Side-chain swaps in a minibinder against ribosomal protein bL9

The target is large ribosomal subunit protein bL9 from Acidobacteriota.

Target sequence: MEVLLREAVVKLGNRGDVVKVAPGYARNFLLPKKLAVAVTEGNKKQLEIEKRNYEKRLLETKSVAEEAKAKLDEVELQVEKRASENDQLFGSVTVHEVARMLNDKGFEVERRDIELPHIKELGEYTAKVRLHSEVTAEIKITVVPVA

Starting binder: SALRRRQNRERNYLFFYQLGQYLREAADLMDELGLSEELRQEIDRRFTAVYRRFVALLDAAGSMDEGVFSDDDFREIERFNRAILALIRRNQ

All structures and outcomes here are computed predictions, and none comes from an assay.

1. In the D44W, T48Q mutant, predicted recognition of the target is poorer than in the starting design, our first incumbent. On binder helix 2, D44 forms a salt bridge with target R27, while T48 only grazes target R27 and N28. The mutant cannot be placed reliably on the target. Losing the charge pair is a plausible cause, but the two swaps are not separated here.

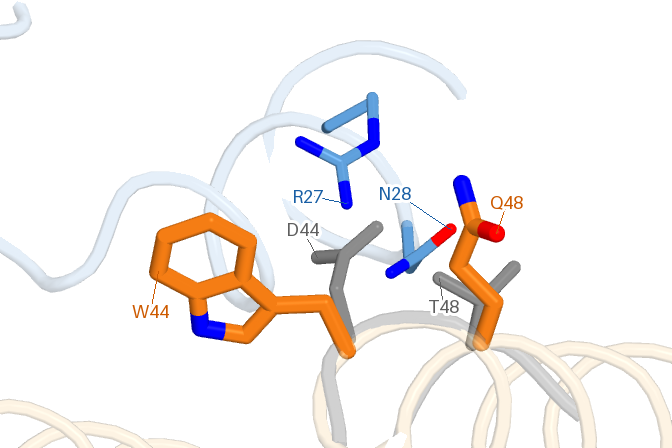
D44W and T48Q overlaid on the earlier pose near target R27 and N28, with old side chains gray, new ones orange and target residues blue. The close-ups each come from a single predicted structure, whose polar contacts are dashed; some don't hold up in repeat predictions, and the text doesn't count them.

2. After D44S alone, the binder is expected to lose affinity relative to the incumbent, and its docking becomes uncertain. Serine is small and polar, so added bulk cannot be the trouble. More likely, target R27 needs a negatively charged partner, and a hydroxyl is no substitute for the carboxylate.

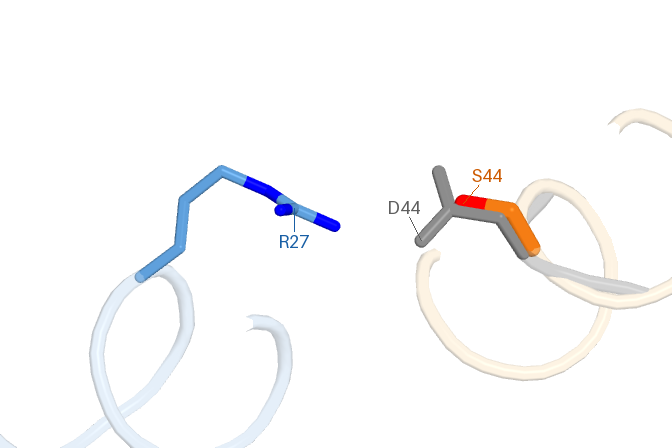
D44S overlaid on the earlier pose beside target R27.

3. Y13R is evaluated for its effect on binding, and the computed call is unfavorable. Y13, on binder helix 1, hydrogen-bonds to target E7 and lies against target V9, V10, F29 and L35. Arginine might in principle pair with that glutamate, but no dependable complex emerges. Its positive charge may suit this largely nonpolar patch poorly, especially with target K11 nearby.

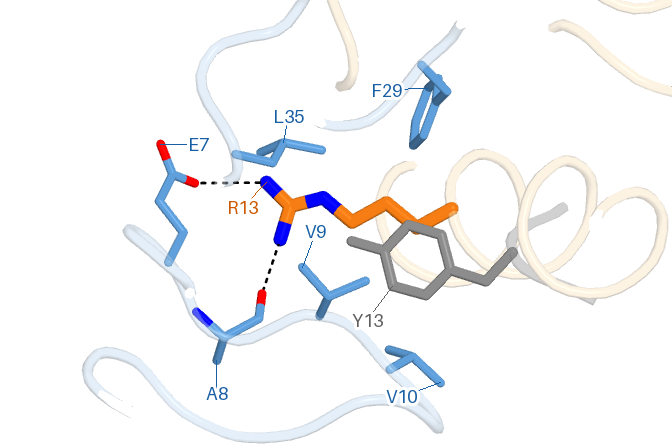
Y13R with target E7, V9, V10, F29 and L35.

4. For the Y17N, D59S mutant, the predicted strength of binding shrinks. Binder Y17 rests against target K11, L12 and Y25, and D59 on helix 2 pairs with target K33. The swaps remove a broad aromatic surface and a charge together, leaving the binding mode unresolved. Either loss could be responsible.

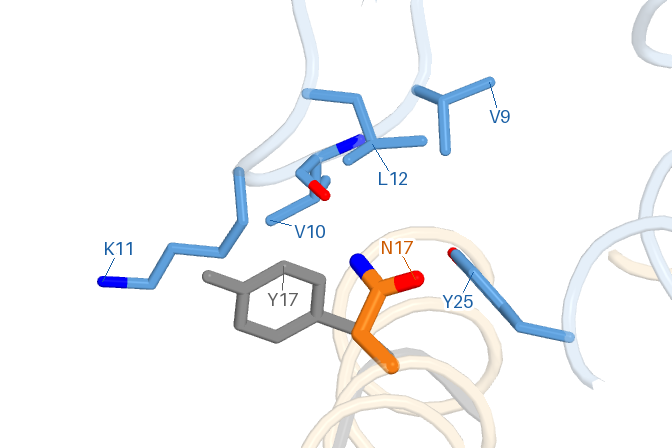
Y17N superimposed on the earlier pose near target K11, L12 and Y25.

5. With T48S and E66A, modelled recognition is poorer than in the incumbent. Binder T48 makes only glancing contact with target R27 and N28, and E66 sits in a binder loop with no consistent partner on the target. The mutant has no trustworthy placement, and these sparse contacts do not explain why.

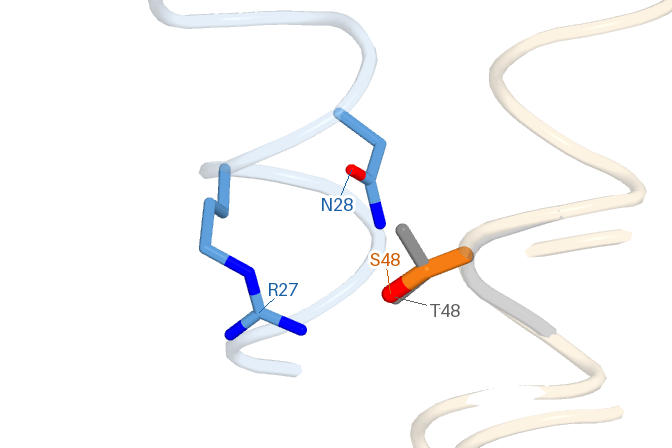
T48S overlaid on the earlier pose near target R27 and N28.

6. After R24Q, the binder shows a large predicted gain in affinity. R24 on helix 1 hydrogen-bonds to the backbone of target K20, whereas the glutamine settles against target A22. Two other contacts disappear, binder L23 with target A22 and binder Y51 with target Y25, so the gain is not a matter of touching more residues. Perhaps a shorter, neutral side chain is easier to accommodate near the target's lysine. This mutant becomes the incumbent.

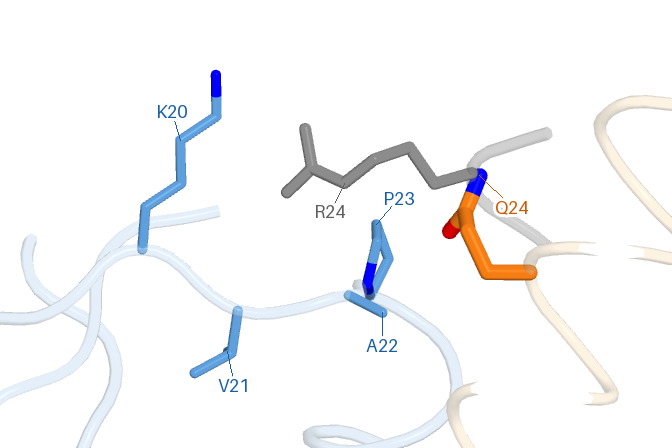
R24Q with target K20, V21, A22 and P23.

7. D44M is assessed on the new background, and the predicted effect on binding is strongly unfavorable. Methionine is flexible but cannot replace the salt bridge to target R27, and the binder no longer finds a convincing position. Together with the serine result, this points to the charge of D44 as the feature that matters.

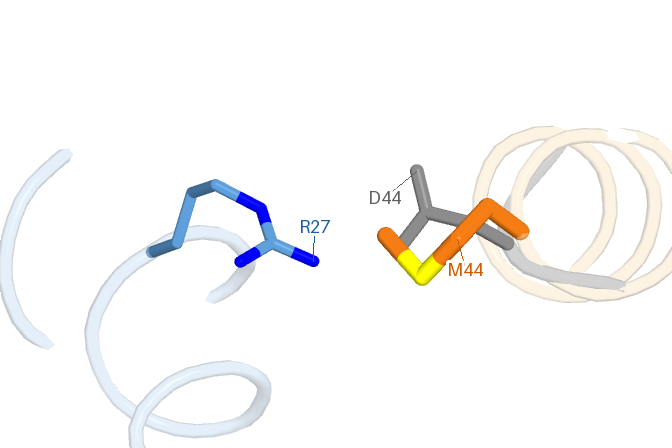
D44M superimposed on the earlier pose beside target R27.

8. For the D72Q mutant, computed binding strength holds at about the incumbent's level. Position 72 is on binder helix 3, where neither side chain makes lasting contact with the target. Removing an acid appears to cost little when it has no partner across the interface. The incumbent keeps D72.

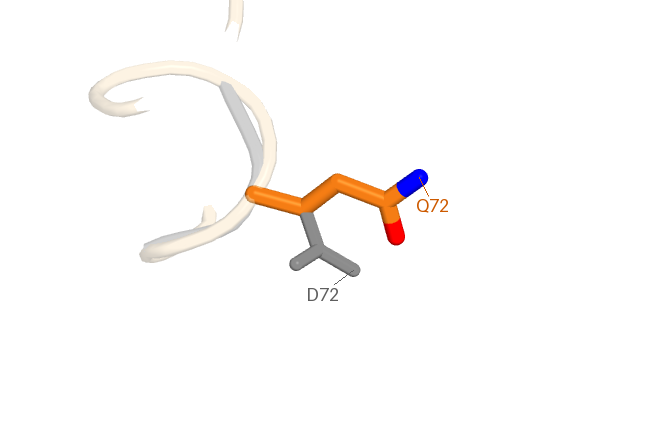
D72Q with the old binder laid onto the new pose and no target residue close enough to draw.

9. In the Y13E, L23F mutant, predicted recognition improves over the incumbent. Binder E13 gives up the tyrosine's contacts with target E7, F29 and L35, but stays against target V9 and V10 and hydrogen-bonds to the latter's backbone. Binder F23 covers target G24, as the leucine does, while binder E10 loses touch with target V10. The backbone bond or the broader ring could be helping, but neither is tested alone here. Both swaps carry forward.

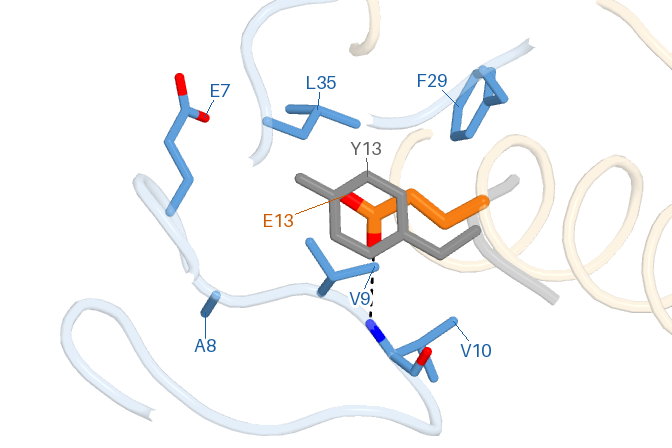
Y13E with target E7, V9, V10, F29 and L35.

10. After E13V and Y51N, a large loss in affinity is expected, and the complex is poorly defined. Valine's side chain cannot take over the hydrogen bond to the backbone of target V10. On binder helix 2, asparagine removes the ring that leans on target N28. Both helices are altered at once, so the blame cannot be divided.

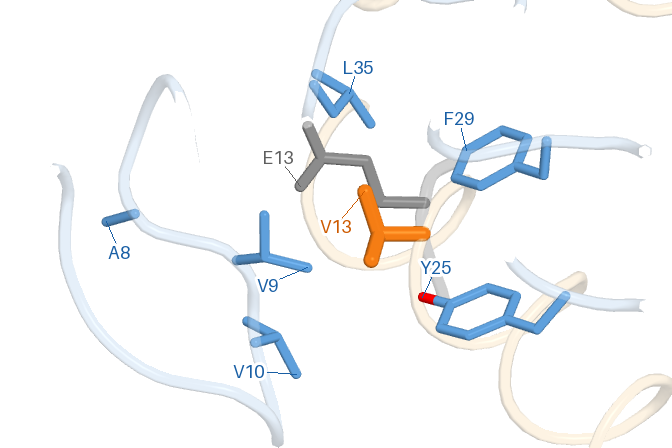
E13V with target V9, V10, Y25, F29 and L35.

11. Y17W, F23L and D44W are evaluated together, and the computed call on binding is strongly unfavorable. Binder W17 retains target K11 and Y25 but loses L12. Binder L23 scarcely reaches target G24, and W44 has no stable contact in place of the bridge to target R27. Binder Y51 picks up target G24 and Y25, while binder Q24 leaves target A22. Given the single swaps at 44, the missing bridge is a likely contributor, though the other changes may add to it.

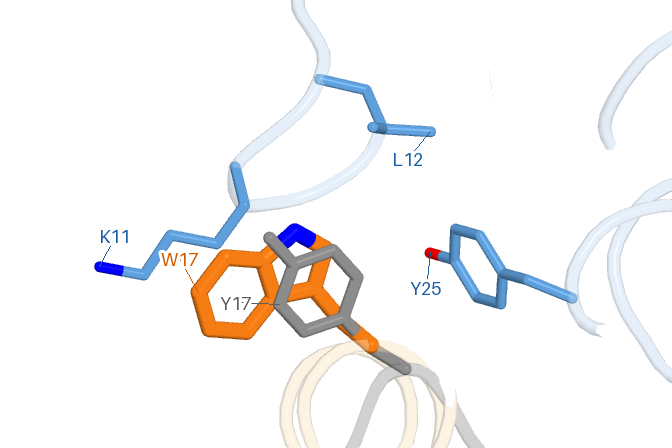
Y17W with target K11, L12 and Y25.

12. For the F16V, Y51G mutant, modelled binding strength shrinks sharply. In the incumbent, binder F16 meets target F29 and binder Y51 meets target N28. Both rings are removed, and no credible docked arrangement remains. Lost packing is the natural inference, and glycine may also loosen helix 2.

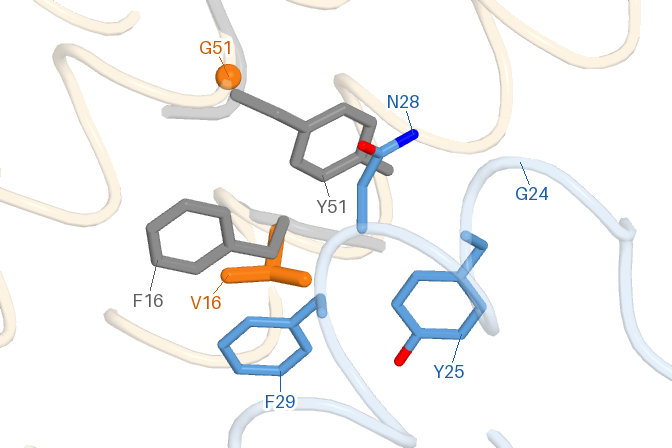
Y51G and F16V overlaid on the earlier pose near target G24, Y25, N28 and F29.

13. With F16I alone, predicted recognition is far poorer than in the incumbent, and the binder's placement is again uncertain. Isoleucine is still hydrophobic, so greasiness alone seems insufficient opposite target F29. A shorter, beta-branched side chain probably cannot reproduce the reach and flat face of phenylalanine.

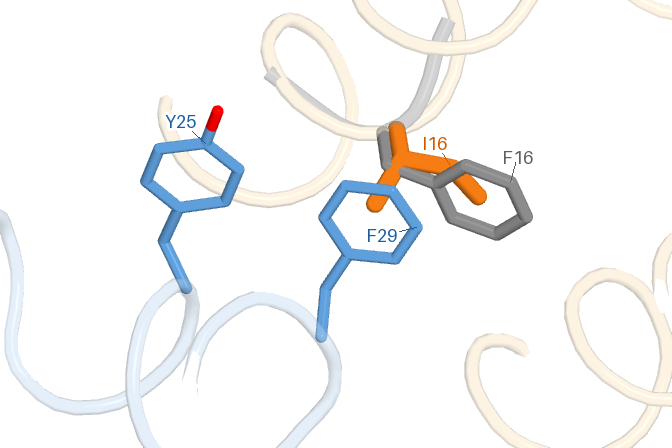
F16I superimposed on the earlier pose near target Y25 and F29.

14. After L14W, G20V and M64I, the binder is predicted to lose much of its affinity. Binder L14 lies along target K11, G20 just brushes target A22 and Y25, and loop residue M64 lightly touches target F29. The mutant gives no reliable structure to inspect. Glycine may leave room for helix 1 to approach the target, room that valine would fill, but the other two swaps remain suspects.

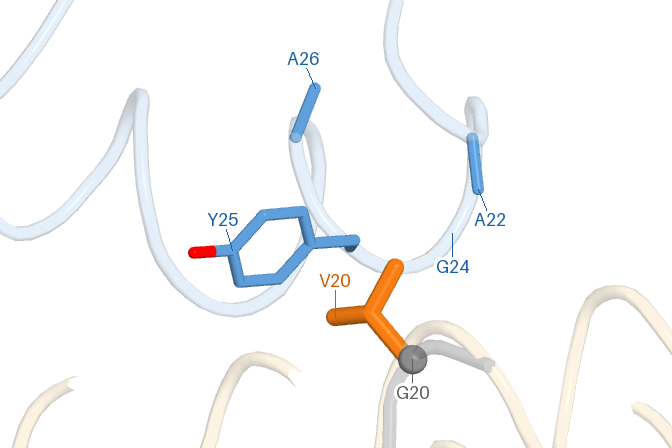
G20V overlaid on the earlier pose near target A22, G24, Y25 and A26.

15. E13Y, F23E and R53Y are assessed as a set, and the predicted effect on binding is favorable. Binder Y13 regains its hydrogen bond to target E7 and sits against target V9, F29 and L35. Binder E23 contacts target A22 and G24 and hydrogen-bonds to the backbone of target G24 and Y25. Those two lie at the start of a helix, where free backbone NH groups suit a carboxylate. Binder Y53 has no persistent target contact. Nearby, target Y25 trades binder Y17 for F16, and binder Q24 leaves target A22. Binder Y51 gains contact with target G24 and a hydrogen bond to the backbone of target Y25. All three swaps enter the incumbent, with the credit undivided.

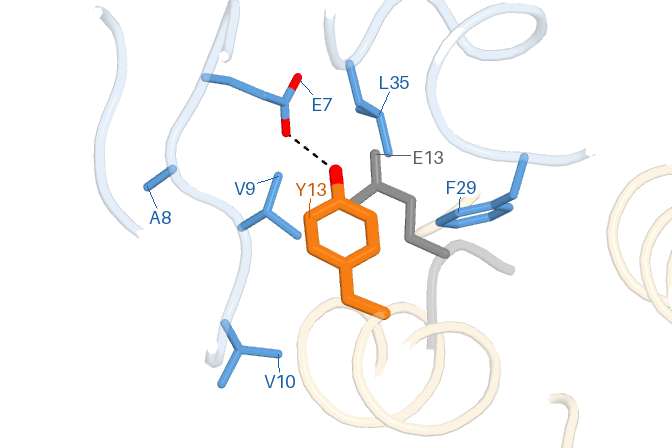
E13Y with target E7, V9, V10, F29 and L35.

16. For the Y13E mutant, expected binding strength is about unchanged. Glutamate again exchanges the contacts with target E7, F29 and L35 for packing and a backbone hydrogen bond at target V10, and binder Y17 recovers target Y25. The two residues seem to be comparable solutions, which suggests that position 13 does not drive the gain in mutant 15. The incumbent retains Y13.

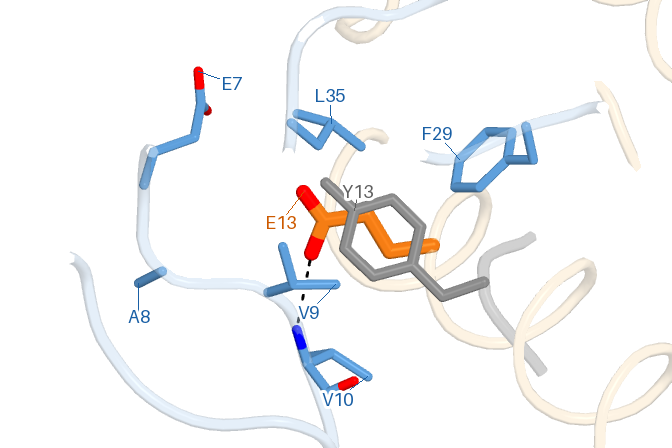
Y13E beside target E7, A8, V9, V10, F29 and L35.

17. In the Y17A, E23Q, Y51V mutant, computed recognition is far poorer, with no well-defined binding mode. Alanine removes the ring lying on target K11 and L12. Glutamine takes away the charge facing the backbone of target G24 and Y25. Valine lacks both the hydroxyl that bonds to target Y25 and the ring that spans target G24, Y25 and N28. Any of these could contribute.

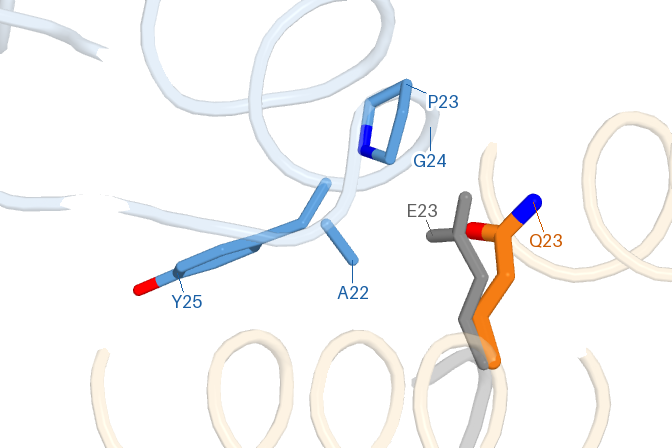
E23Q overlaid on the earlier pose near target A22, P23, G24 and Y25.

18. After E23F, the binder shows a predicted loss in affinity relative to the incumbent. Phenylalanine still touches target G24 but cannot make the backbone hydrogen bonds. Binder F16 loses target Y25, and binder Y51 loses both target G24 and its bond to the Y25 backbone. Binder Y13, Y17 and Q24 gain target V10, Y25 and A22 respectively, apparently without compensating. This single swap supports a role for E23 in capping the target helix and perhaps in positioning the neighboring rings.

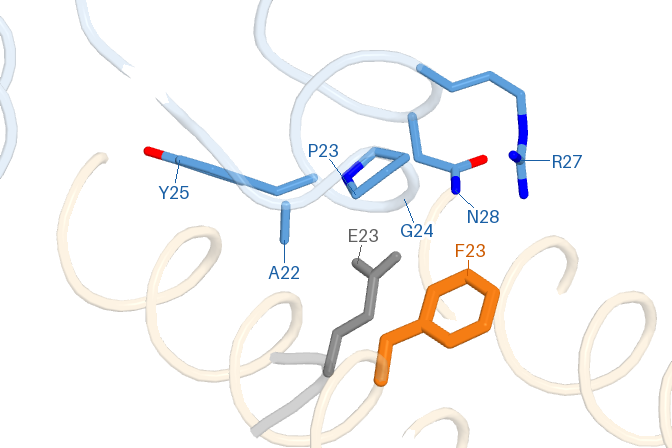
E23F with target A22, P23, G24, Y25, R27 and N28.

19. F16W and R52Y are evaluated together, and the modelled call on binding is strongly unfavorable. Binder W16 still meets target Y25 and F29, position 52 only skims target N28 before and after, and binder Y13 adds target V10. The contacts do not account for the drop. An awkward fit of the larger indole is possible, but R52Y cannot be excluded.

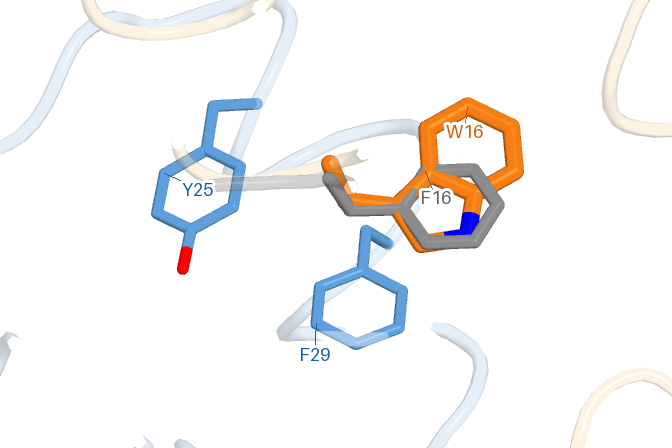
F16W with target Y25 and F29.

The best design overall is mutant 15, which differs from the start by L23E, R24Q and R53Y. It is predicted to bind far better than the starting binder, and its interface is modelled with confidence.

Final binder: SALRRRQNRERNYLFFYQLGQYEQEAADLMDELGLSEELRQEIDRRFTAVYRYFVALLDAAGSMDEGVFSDDDFREIERFNRAILALIRRNQ

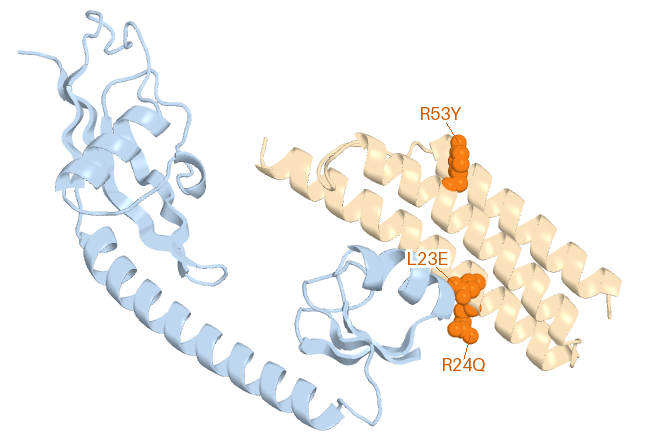
The whole final complex, with the target pale blue, the binder pale orange and side chains that differ from the start as orange spheres.

So what does this target want? The predictions favor acids in two specific places: binder E23 against the backbone of target G24 and Y25, and binder D44 opposite target R27. They also favor phenylalanine at binder position 16, against target Y25 and F29, and neutral glutamine over arginine at binder position 24. Single swaps support all four preferences. At binder position 13, tyrosine and glutamate do about equally well, each with its own hydrogen bond.

Binder Y17 against target K11 and L12, Y51 against target G24, Y25 and N28, and D59 paired with target K33 also look worth keeping, although they are only changed alongside other residues. The final model is rounded out by binder R9 pairing with target E7, L14 on target K11, T48 hydrogen-bonding to target R27 and M64 on target F29. Nothing shows that binder Y53 contributes.

On the binder, the predictions argue against removing the charge at 44, putting arginine at 13, or replacing F16 with isoleucine merely because both are hydrophobic. More tentatively, they disfavor trimming the tyrosines at 17 and 51 or adding bulk at 14, 16 and 20.